Changing a nanobody against a Thermomonospora transferase

The target, 4'-phosphopantetheinyl transferase from Thermomonospora: MSAADGARFTDSGGVDLADALRLGRAAERTGPAVLARALTERELCECRLAGDRFITEAAIRFSIKESVVKALGGLPPGGRLRDIEVGPAAGDALHRRVRLHGPVRERAAARSGEELRAGAAEWAPGLVLGWAIGTTGRS

The starting nanobody: QVQLQESGGGLVQPGGSLRLSCAASGSSVSSLFLGWYRQAPGKQRELVAAINTNGRTNYADSVKGRFTISRDNAKNTVYLQMNSLKPEDTAVYYCTAIDPYEDKRYWGQGTQVTVSS

In silico complex, binder last:
């Protein structure tokens, strides 16, 4: 029995539901700079390689980044969404590798004792569910 | 292995109500992302309602204000309350779950809802 409930995220964890159609319209309205501020060059390249799924892949990455922010209790001072780098899908897996940089990596290390698992799924056409959650069964 | 079993479908007149249930086993509903989809004949399966692990809900525009998703952790069950039903709500309704710890998605077998005068 764990008396330290700090080993689990709350039921809310880091979960985000992103609307790829709304993201696409926002990018058209405000210009592509909004994507470039949040995505690394590697991430943008991977989204471009997805062709007509570009906006979906961007939405996946935004959803996971927001989920990580929620899981960490917010962005630390000096932290940016670009500090949360999301990798491409591996085959059929829902899992996505996440690399943390700068102040975000430091905040995550300070909250060590839990491993964050990140992933995403297309919940409906144009709607993406992303997560970054702590595991209660660290094995 | 999460298993999902739907119930509560049936025939109802326009304006009527039904409550669908989805009993889960193999994992707690509190650790799953849960949703209801529907598929009408000749149409693609579409999301109707979803509830995530923190209790936030999402609804398709066509059902907002009429349908409510909820869950009961003690009974390990998720519900879809459907009010003010219309003929266009006629479909097979499927329960679905994503287990983010196992990176897996599960589906129920579906329950028929028919709205007809």
């Amino acid at each position: 029995m764990s008396a330290a409930d700090g080993a689990r995220f709350t039921d809310s964890g880091g979960v985000d539901l992103a609307d790829a159609l709304r993201l696409g319209r926002a990018a058209e309205r405000t210009g592509p700079a909004v994507l470039a501020r949040a995505l690394t060059e590697r991430e943008l390249c991977e989204c471009r390689l997805a062709g007509d799924r570009f906006i979906t892949e961007a939405a996946i990455r935004f959803s996971i980044k927001e989920s990580v922010v929620k899981a960490l209790g917010g962005l630390p001072p000096g932290g940016r969404l670009r500090d949360i780098e999301v990798g491409p899908a591996a085959g059929d897996a829902l899992h996505r590798r996440v690399r943390l940089h700068g102040p975000v990596r430091e905040r995550a290390a300070a909250r060590s004792g839990e491993e964050l698992r990140a992933g995403a799924a297309e919940w409906a056409p144009g709607l993406v569910l992303g997560w970054a959650i702590g595991t209660t069964g660290r094995s | 292995q999460v298993q999902l079993q739907e119930s509560g479908g049936g025939l109802v007149q326009p304006g009527g109500s039904l409550r669908l249930s989805c009993a889960a086993s193999g994992s707690s509903v509190s650790s799953l992302f849960l949703g209801w989809y529907r598929q009408a004949p000749g149409k693609q399966r579409e999301l109707v309602a979803a509830i995530n692990t923190n209790g936030r809900t999402n609804y398709a525009d066509s059902v907002k204000g009429r349908f409510t998703i909820s869950r009961d952790n003690a009974k390990n069950t998720v519900y879809l309350q459907m009010n003010s039903l219309k003929p266009e709500d006629t479909a097979v309704y499927y329960c679905t779950a994503i287990d983010p710890y196992e990176d897996k998605r599960y589906w129920g077998q579906g329950t028929q809802v028919t709205v007809s005068s």

The site is a largely hydrophobic stretch of the target's strands, including Val15, Trp123, Leu129, Trp131 and Ile133, with Arg117 and the loop residue His95 alongside. The nanobody meets it with all three CDR loops and its framework residues Tyr37 and Leu47. Numbering runs sequentially along each chain, not by an antibody scheme.

All structures and outcomes here are computational predictions, not measured results. Each mutant is compared with the baseline, the best design so far. Changes always refer to nanobody residues.

Problem: Is Thr53Val expected to be affinity-enhancing or affinity-reducing?

Solution: Expected to be neither, so the baseline stays. Thr53, in CDR2, only grazes the target's Asp11 and Val15. Valine swaps the hydroxyl for a methyl and holds no lasting contact, so there seems to be little to gain or lose.

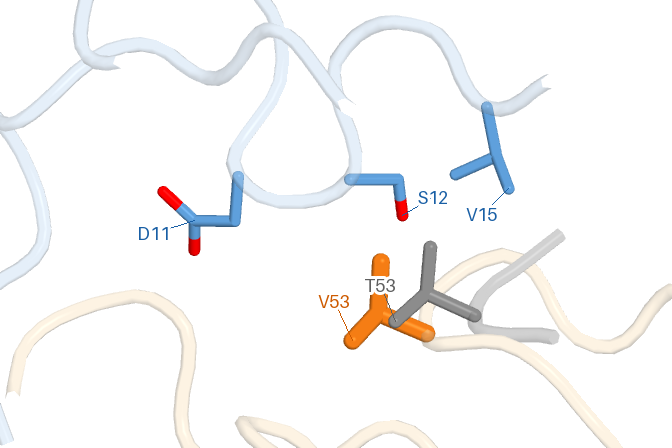
Thr53Val near the target's Asp11 and Val15, with the old side chain gray, the new one orange and target residues blue. These views use one predicted model apiece and draw its polar contacts as dashes; the text goes by what most predictions agree on, which may be fewer bonds.

Problem: Should I prioritize Asn54Gln + Tyr101Ser when choosing which binders to make?

Solution: No, predicted binding falls. Asn54 in CDR2 merely brushes the target's Asp11, while Tyr101 in CDR3 rests on Ile133 and makes a backbone hydrogen bond to Arg117. The mutant cannot be placed reliably. Losing the ring may matter, but the changes are not tested separately.

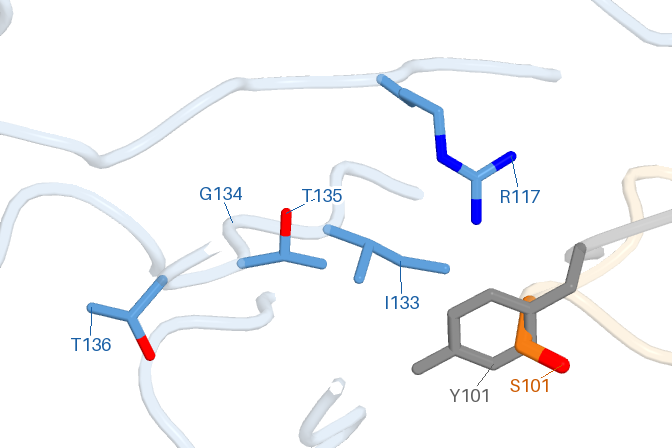
Tyr101Ser near the target's Arg117 and Ile133.

Problem: Would Thr53Asn + Thr96Asp + Lys104Met make the binder better?

Solution: Probably not; it looks far worse, with no dependable binding position. Thr53 and Lys104 hardly reach the target, but Thr96, at the base of CDR3, sits against its Trp123. Burying a negative charge beside that ring is a plausible cost, though unproven.

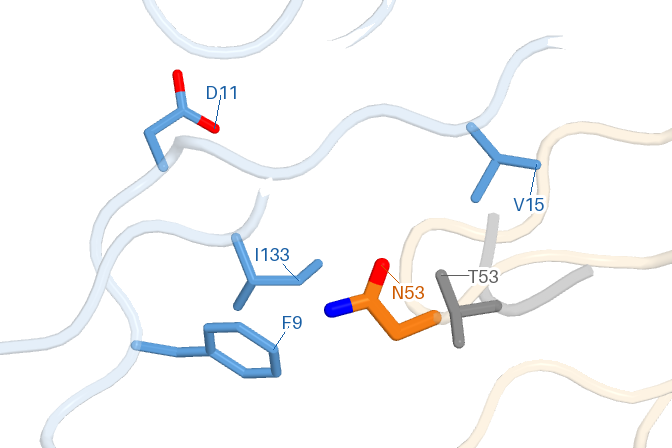
Thr53Asn near the target's Phe9, Asp11 and Val15.

Problem: Is Thr53Ile expected to be affinity-enhancing or affinity-reducing?

Solution: Expected to be enhancing, and it becomes the baseline. Isoleucine trades light contact with the target's Asp11 and Val15 for light contact with Ile133. The clearer gains are in CDR3: Pro100 bonds through its backbone to the target's Arg117, Tyr101 meets Arg138, and Asp103 hydrogen-bonds to the backbone of His95. Since valine makes no difference, the extra length may help seat the nanobody, but position 53's own contacts explain little.

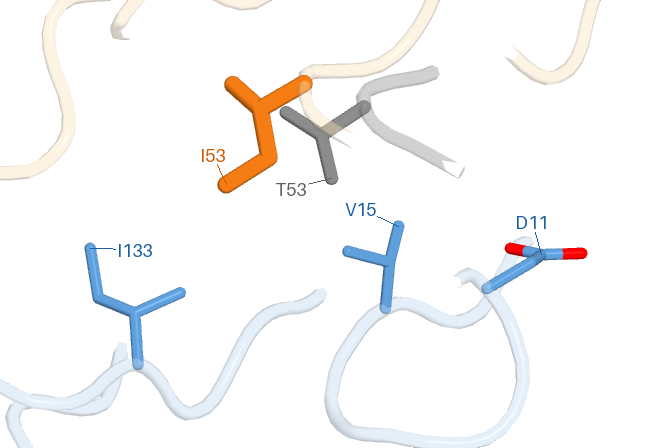
Thr53Ile near the target's Asp11, Val15 and Ile133.

Problem: Should I prioritize Phe33Tyr + Leu34Ile + Lys104Arg?

Solution: No, predicted binding falls sharply, and the model cannot settle on a complex. Phe33 in CDR1 nestles against the target's Val15, Leu129 and Trp131, where an added hydroxyl might not fit. Leu34 and Lys104 only skim the target's Trp123 and Leu94, respectively, but cannot be ruled out.

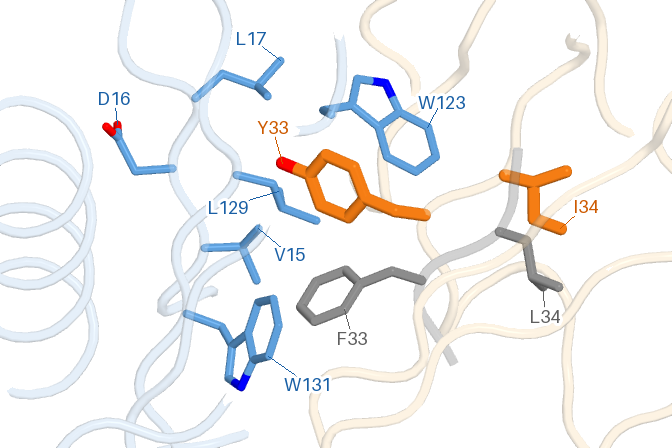
Phe33Tyr + Leu34Ile near the target's Val15, Trp123, Leu129 and Trp131.

Problem: Would Gly35Ala + Ala50Asp make the binder better?

Solution: Probably not; it looks much worse and has no convincing placement. Gly35 in CDR1 just reaches the target's Trp123, and Ala50 in CDR2 lies against it. These tiny residues may leave room for the ring, which the mutant would crowd with extra bulk and a charge.

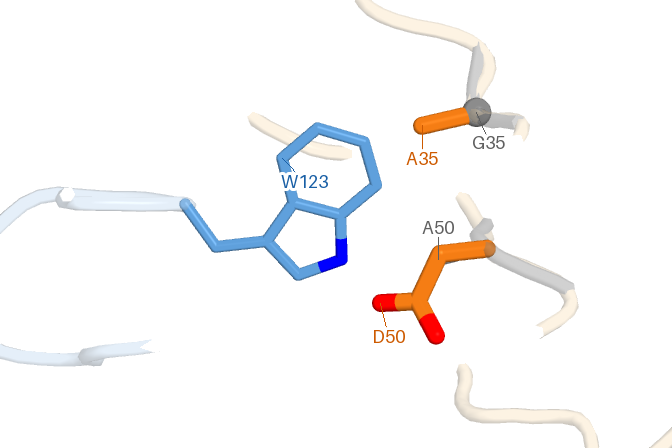
Gly35Ala + Ala50Asp laid onto the baseline's pose beside the target's Trp123.

Problem: Is Pro100Val expected to be affinity-enhancing or affinity-reducing?

Solution: Expected to be reducing. Valine keeps proline's contacts with the target's Trp131 and Ile133 and its backbone bond to Arg117, but neighboring Tyr101 loses the target's Arg138. Proline restricts the backbone, so it may be holding CDR3 in a useful shape.

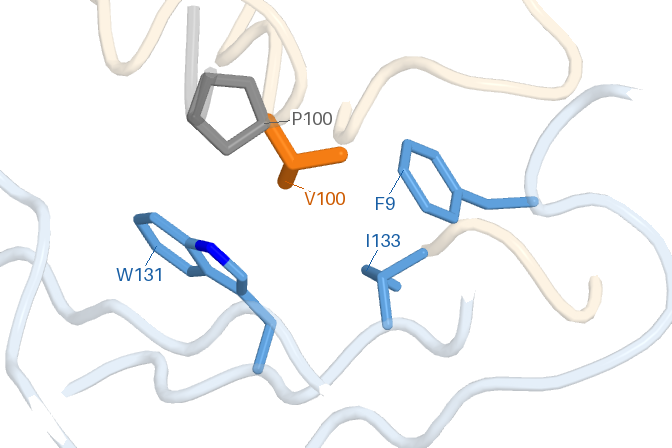
Pro100Val near the target's Phe9, Trp131 and Ile133.

Problem: Should I prioritize Tyr101Ser + Asp103Phe?

Solution: Yes, predicted binding rises, and both changes enter the baseline. Asp103 lies along the target's Ala93 to His95, hydrogen-bonding to that loop's backbone. Phenylalanine gives up those bonds but spreads across Leu94, His95, Arg117, Ala118, Gly119, Trp131 and Ile133. Ser101 surrenders tyrosine's packing against Ile133 and Arg138.

The nanobody also shifts. Ile53 and Pro100 now meet the target's Phe9, while Pro100 leaves Ile133 and moves its backbone bond from Arg117 to Trp131. The new ring's broad coverage may help, but neither change is tested alone, so the gain belongs to the pair.

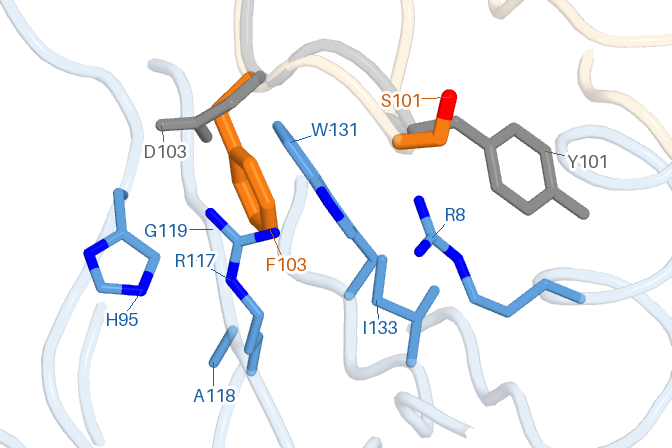
Tyr101Ser + Asp103Phe near the target's His95, Arg117 and Trp131, with the old binder laid onto the new pose.

Problem: Would Phe33His + Arg56Gly + Ser101Val make the binder better?

Solution: Probably, yes, and all three carry forward. His33 keeps phenylalanine's contacts with the target's Val15, Leu129 and Trp131 and adds Trp123. Where serine only brushed the surface, Val101 presses against the target's Ala7 and Ile133 and makes a backbone bond to Arg117. CDR2 position 56 has no stable contact before or after. The compact ring and the more hydrophobic valine could both be helping.

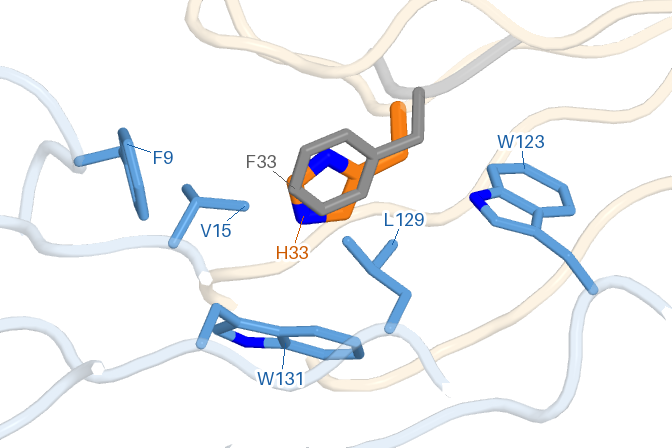
Phe33His among the target's Val15, Trp123, Leu129 and Trp131.

Problem: Is Pro100Leu expected to be affinity-enhancing or affinity-reducing?

Solution: Expected to be strongly reducing. Leucine preserves the contacts with the target's Phe9 and Trp131, backbone bond included, while the nanobody's His33 loses Trp131. That small difference hardly explains so large a drop. As with valine, the loop may miss proline's rigidity.

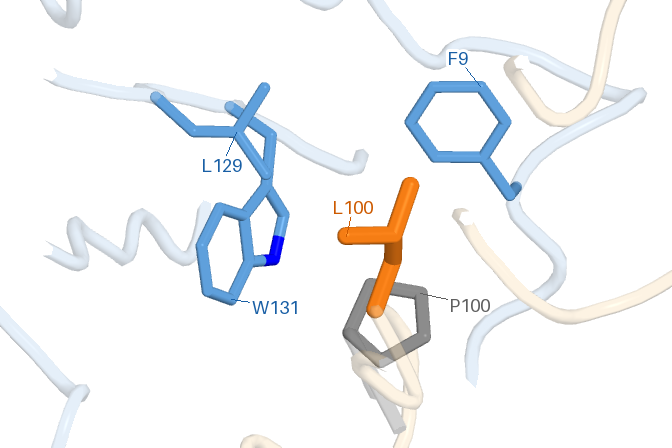
Pro100Leu near the target's Phe9, Leu129 and Trp131.

Problem: Should I prioritize Leu34Ile + Phe103Tyr + Arg105Pro?

Solution: No, predicted binding drops steeply, leaving no trustworthy pose. Leu34 is marginal to the interface, but Phe103 is surrounded by target residues and Arg105, late in CDR3, leans on the target's Trp123. A hydroxyl may crowd position 103, and proline may bend the backbone at 105.

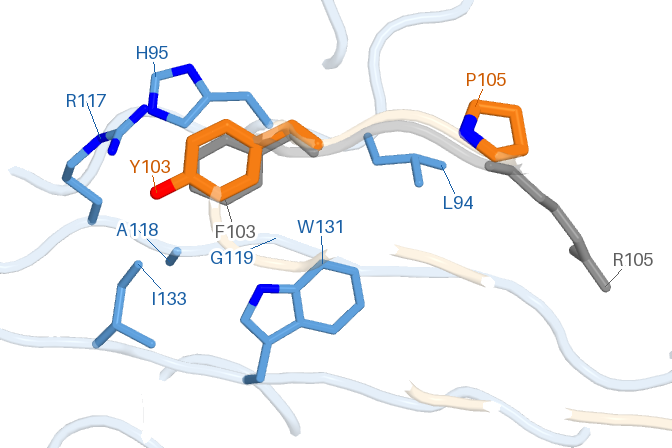
Phe103Tyr + Arg105Pro laid onto the baseline's pose near the target's His95, Arg117 and Trp131.

Problem: Would Leu34Gly + Ile98Leu + Phe103Val make the binder better?

Solution: Probably not; it looks far worse, and its position is uncertain. Ile98 in CDR3 touches both Trp123 and Trp131 of the target, and leucine branches differently. Valine probably cannot span Phe103's patch, and glycine at 34 may loosen the nanobody's fold. Any of these could contribute.

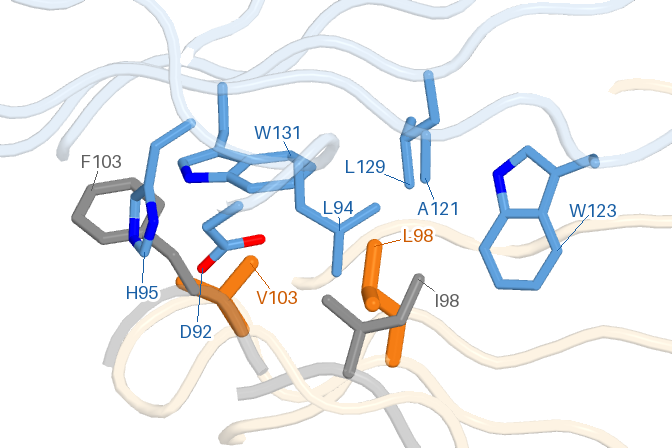
Ile98Leu + Phe103Val near the target's Leu94, His95, Trp123 and Trp131.

Problem: Is Arg105His expected to be affinity-enhancing or affinity-reducing?

Solution: Expected to be strongly reducing. Arginine lies against the target's Trp123, whereas histidine only grazes Leu94. The nanobody shifts, with Pro100 gaining the target's Ile133 but both Ile53 and Pro100 losing Phe9. Arginine's long, positively charged side chain suits an aromatic face and appears to steady the whole arrangement.

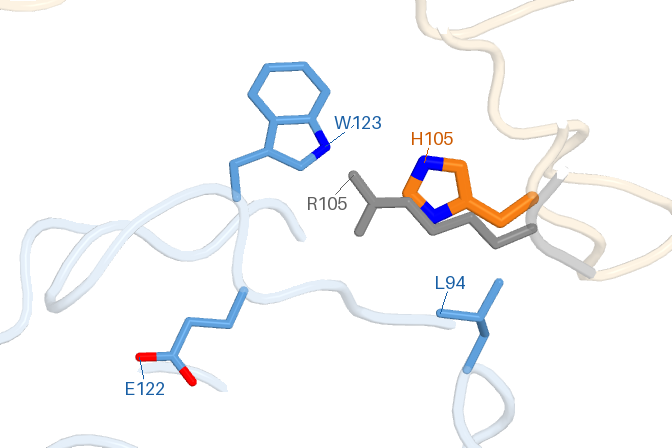
Arg105His near the target's Leu94, Glu122 and Trp123.

Problem: Should I prioritize Leu34Arg + Asn52Arg + Pro100Met?

Solution: No, predicted binding is much weaker. Asn52 in CDR2 hydrogen-bonds to the target's Trp123 and touches Leu129; arginine only rests against Trp123. Met100 leaves Phe9 and Trp131 for Trp123 and Leu129, and Arg34 finds no steady partner. The nanobody slides, gaining contacts with the target's Ala124 and Pro125 while His33 loses Val15, Leu129 and Trp131. That looks like a poor trade of hydrophobic surface.

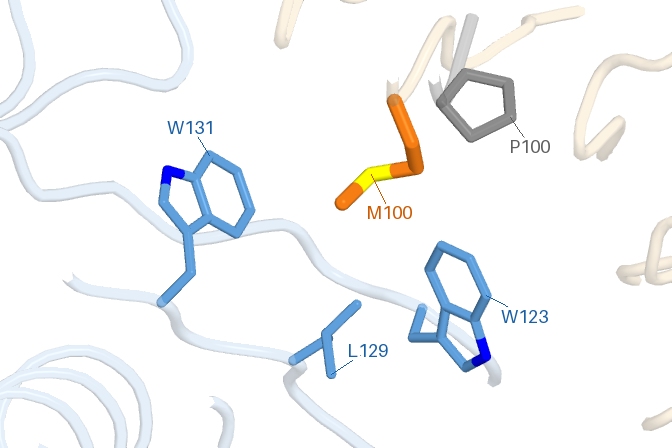
Pro100Met near the target's Trp123, Leu129 and Trp131, with the old binder laid onto the new pose.

Problem: Would Ile98Leu + Pro100Tyr make the binder better?

Solution: Probably not; it looks much worse, and no credible complex emerges. Both original residues touch the target's Trp131, with Ile98 also meeting Trp123 and Pro100 meeting Phe9. Reshaping one while replacing the other with a bulky ring may spoil their joint fit.

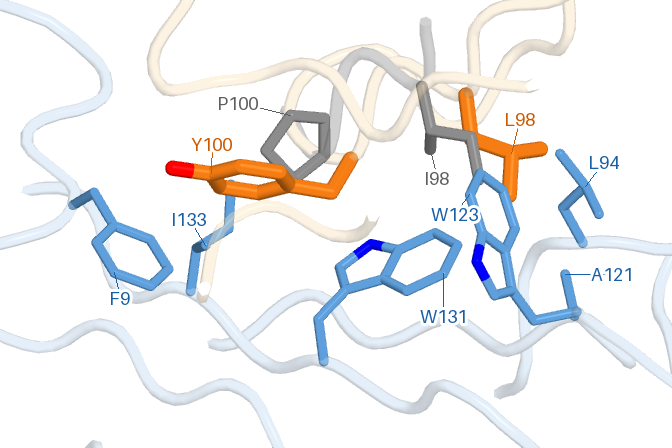
Ile98Leu + Pro100Tyr near the target's Phe9, Trp123 and Trp131.

The best design overall carries Phe33His + Thr53Ile + Arg56Gly + Tyr101Val + Asp103Phe relative to the start. It is predicted to bind far better, with a confidently modelled interface.

Its sequence: QVQLQESGGGLVQPGGSLRLSCAASGSSVSSLHLGWYRQAPGKQRELVAAININGGTNYADSVKGRFTISRDNAKNTVYLQMNSLKPEDTAVYYCTAIDPVEFKRYWGQGTQVTVSS

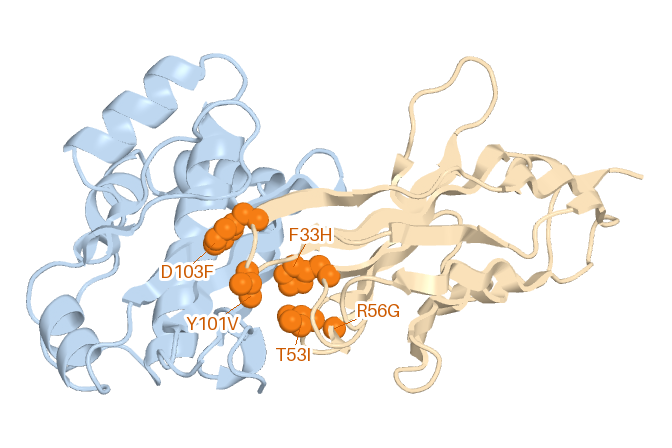
The final complex, with the target pale blue, the nanobody pale orange and the changed side chains as orange spheres.

For this target, the predictions favor a close fit around its two tryptophans. Trp123 is enclosed by the nanobody's His33, Tyr37, Leu47, small Ala50, Ile98 and long Arg105, with hydrogen bonds from Tyr37 and Asn52. Trp131 is covered by His33, Ile98, Pro100 and Phe103. At the edges, the preferred side chains are hydrophobic: isoleucine at 53 against the target's Phe9, valine at 101 against Ala7 and Ile133, and phenylalanine at 103 reaching from His95 to Gly119.

The predictions argue most directly against replacing Pro100 or swapping Arg105 for histidine, since single changes there do harm. With less certainty, because the evidence comes from combined changes, they also disfavor acidic residues beside the target's Trp123, tyrosine at 33 or 103, a small side chain at 103, and disturbing Leu34 or Ile98.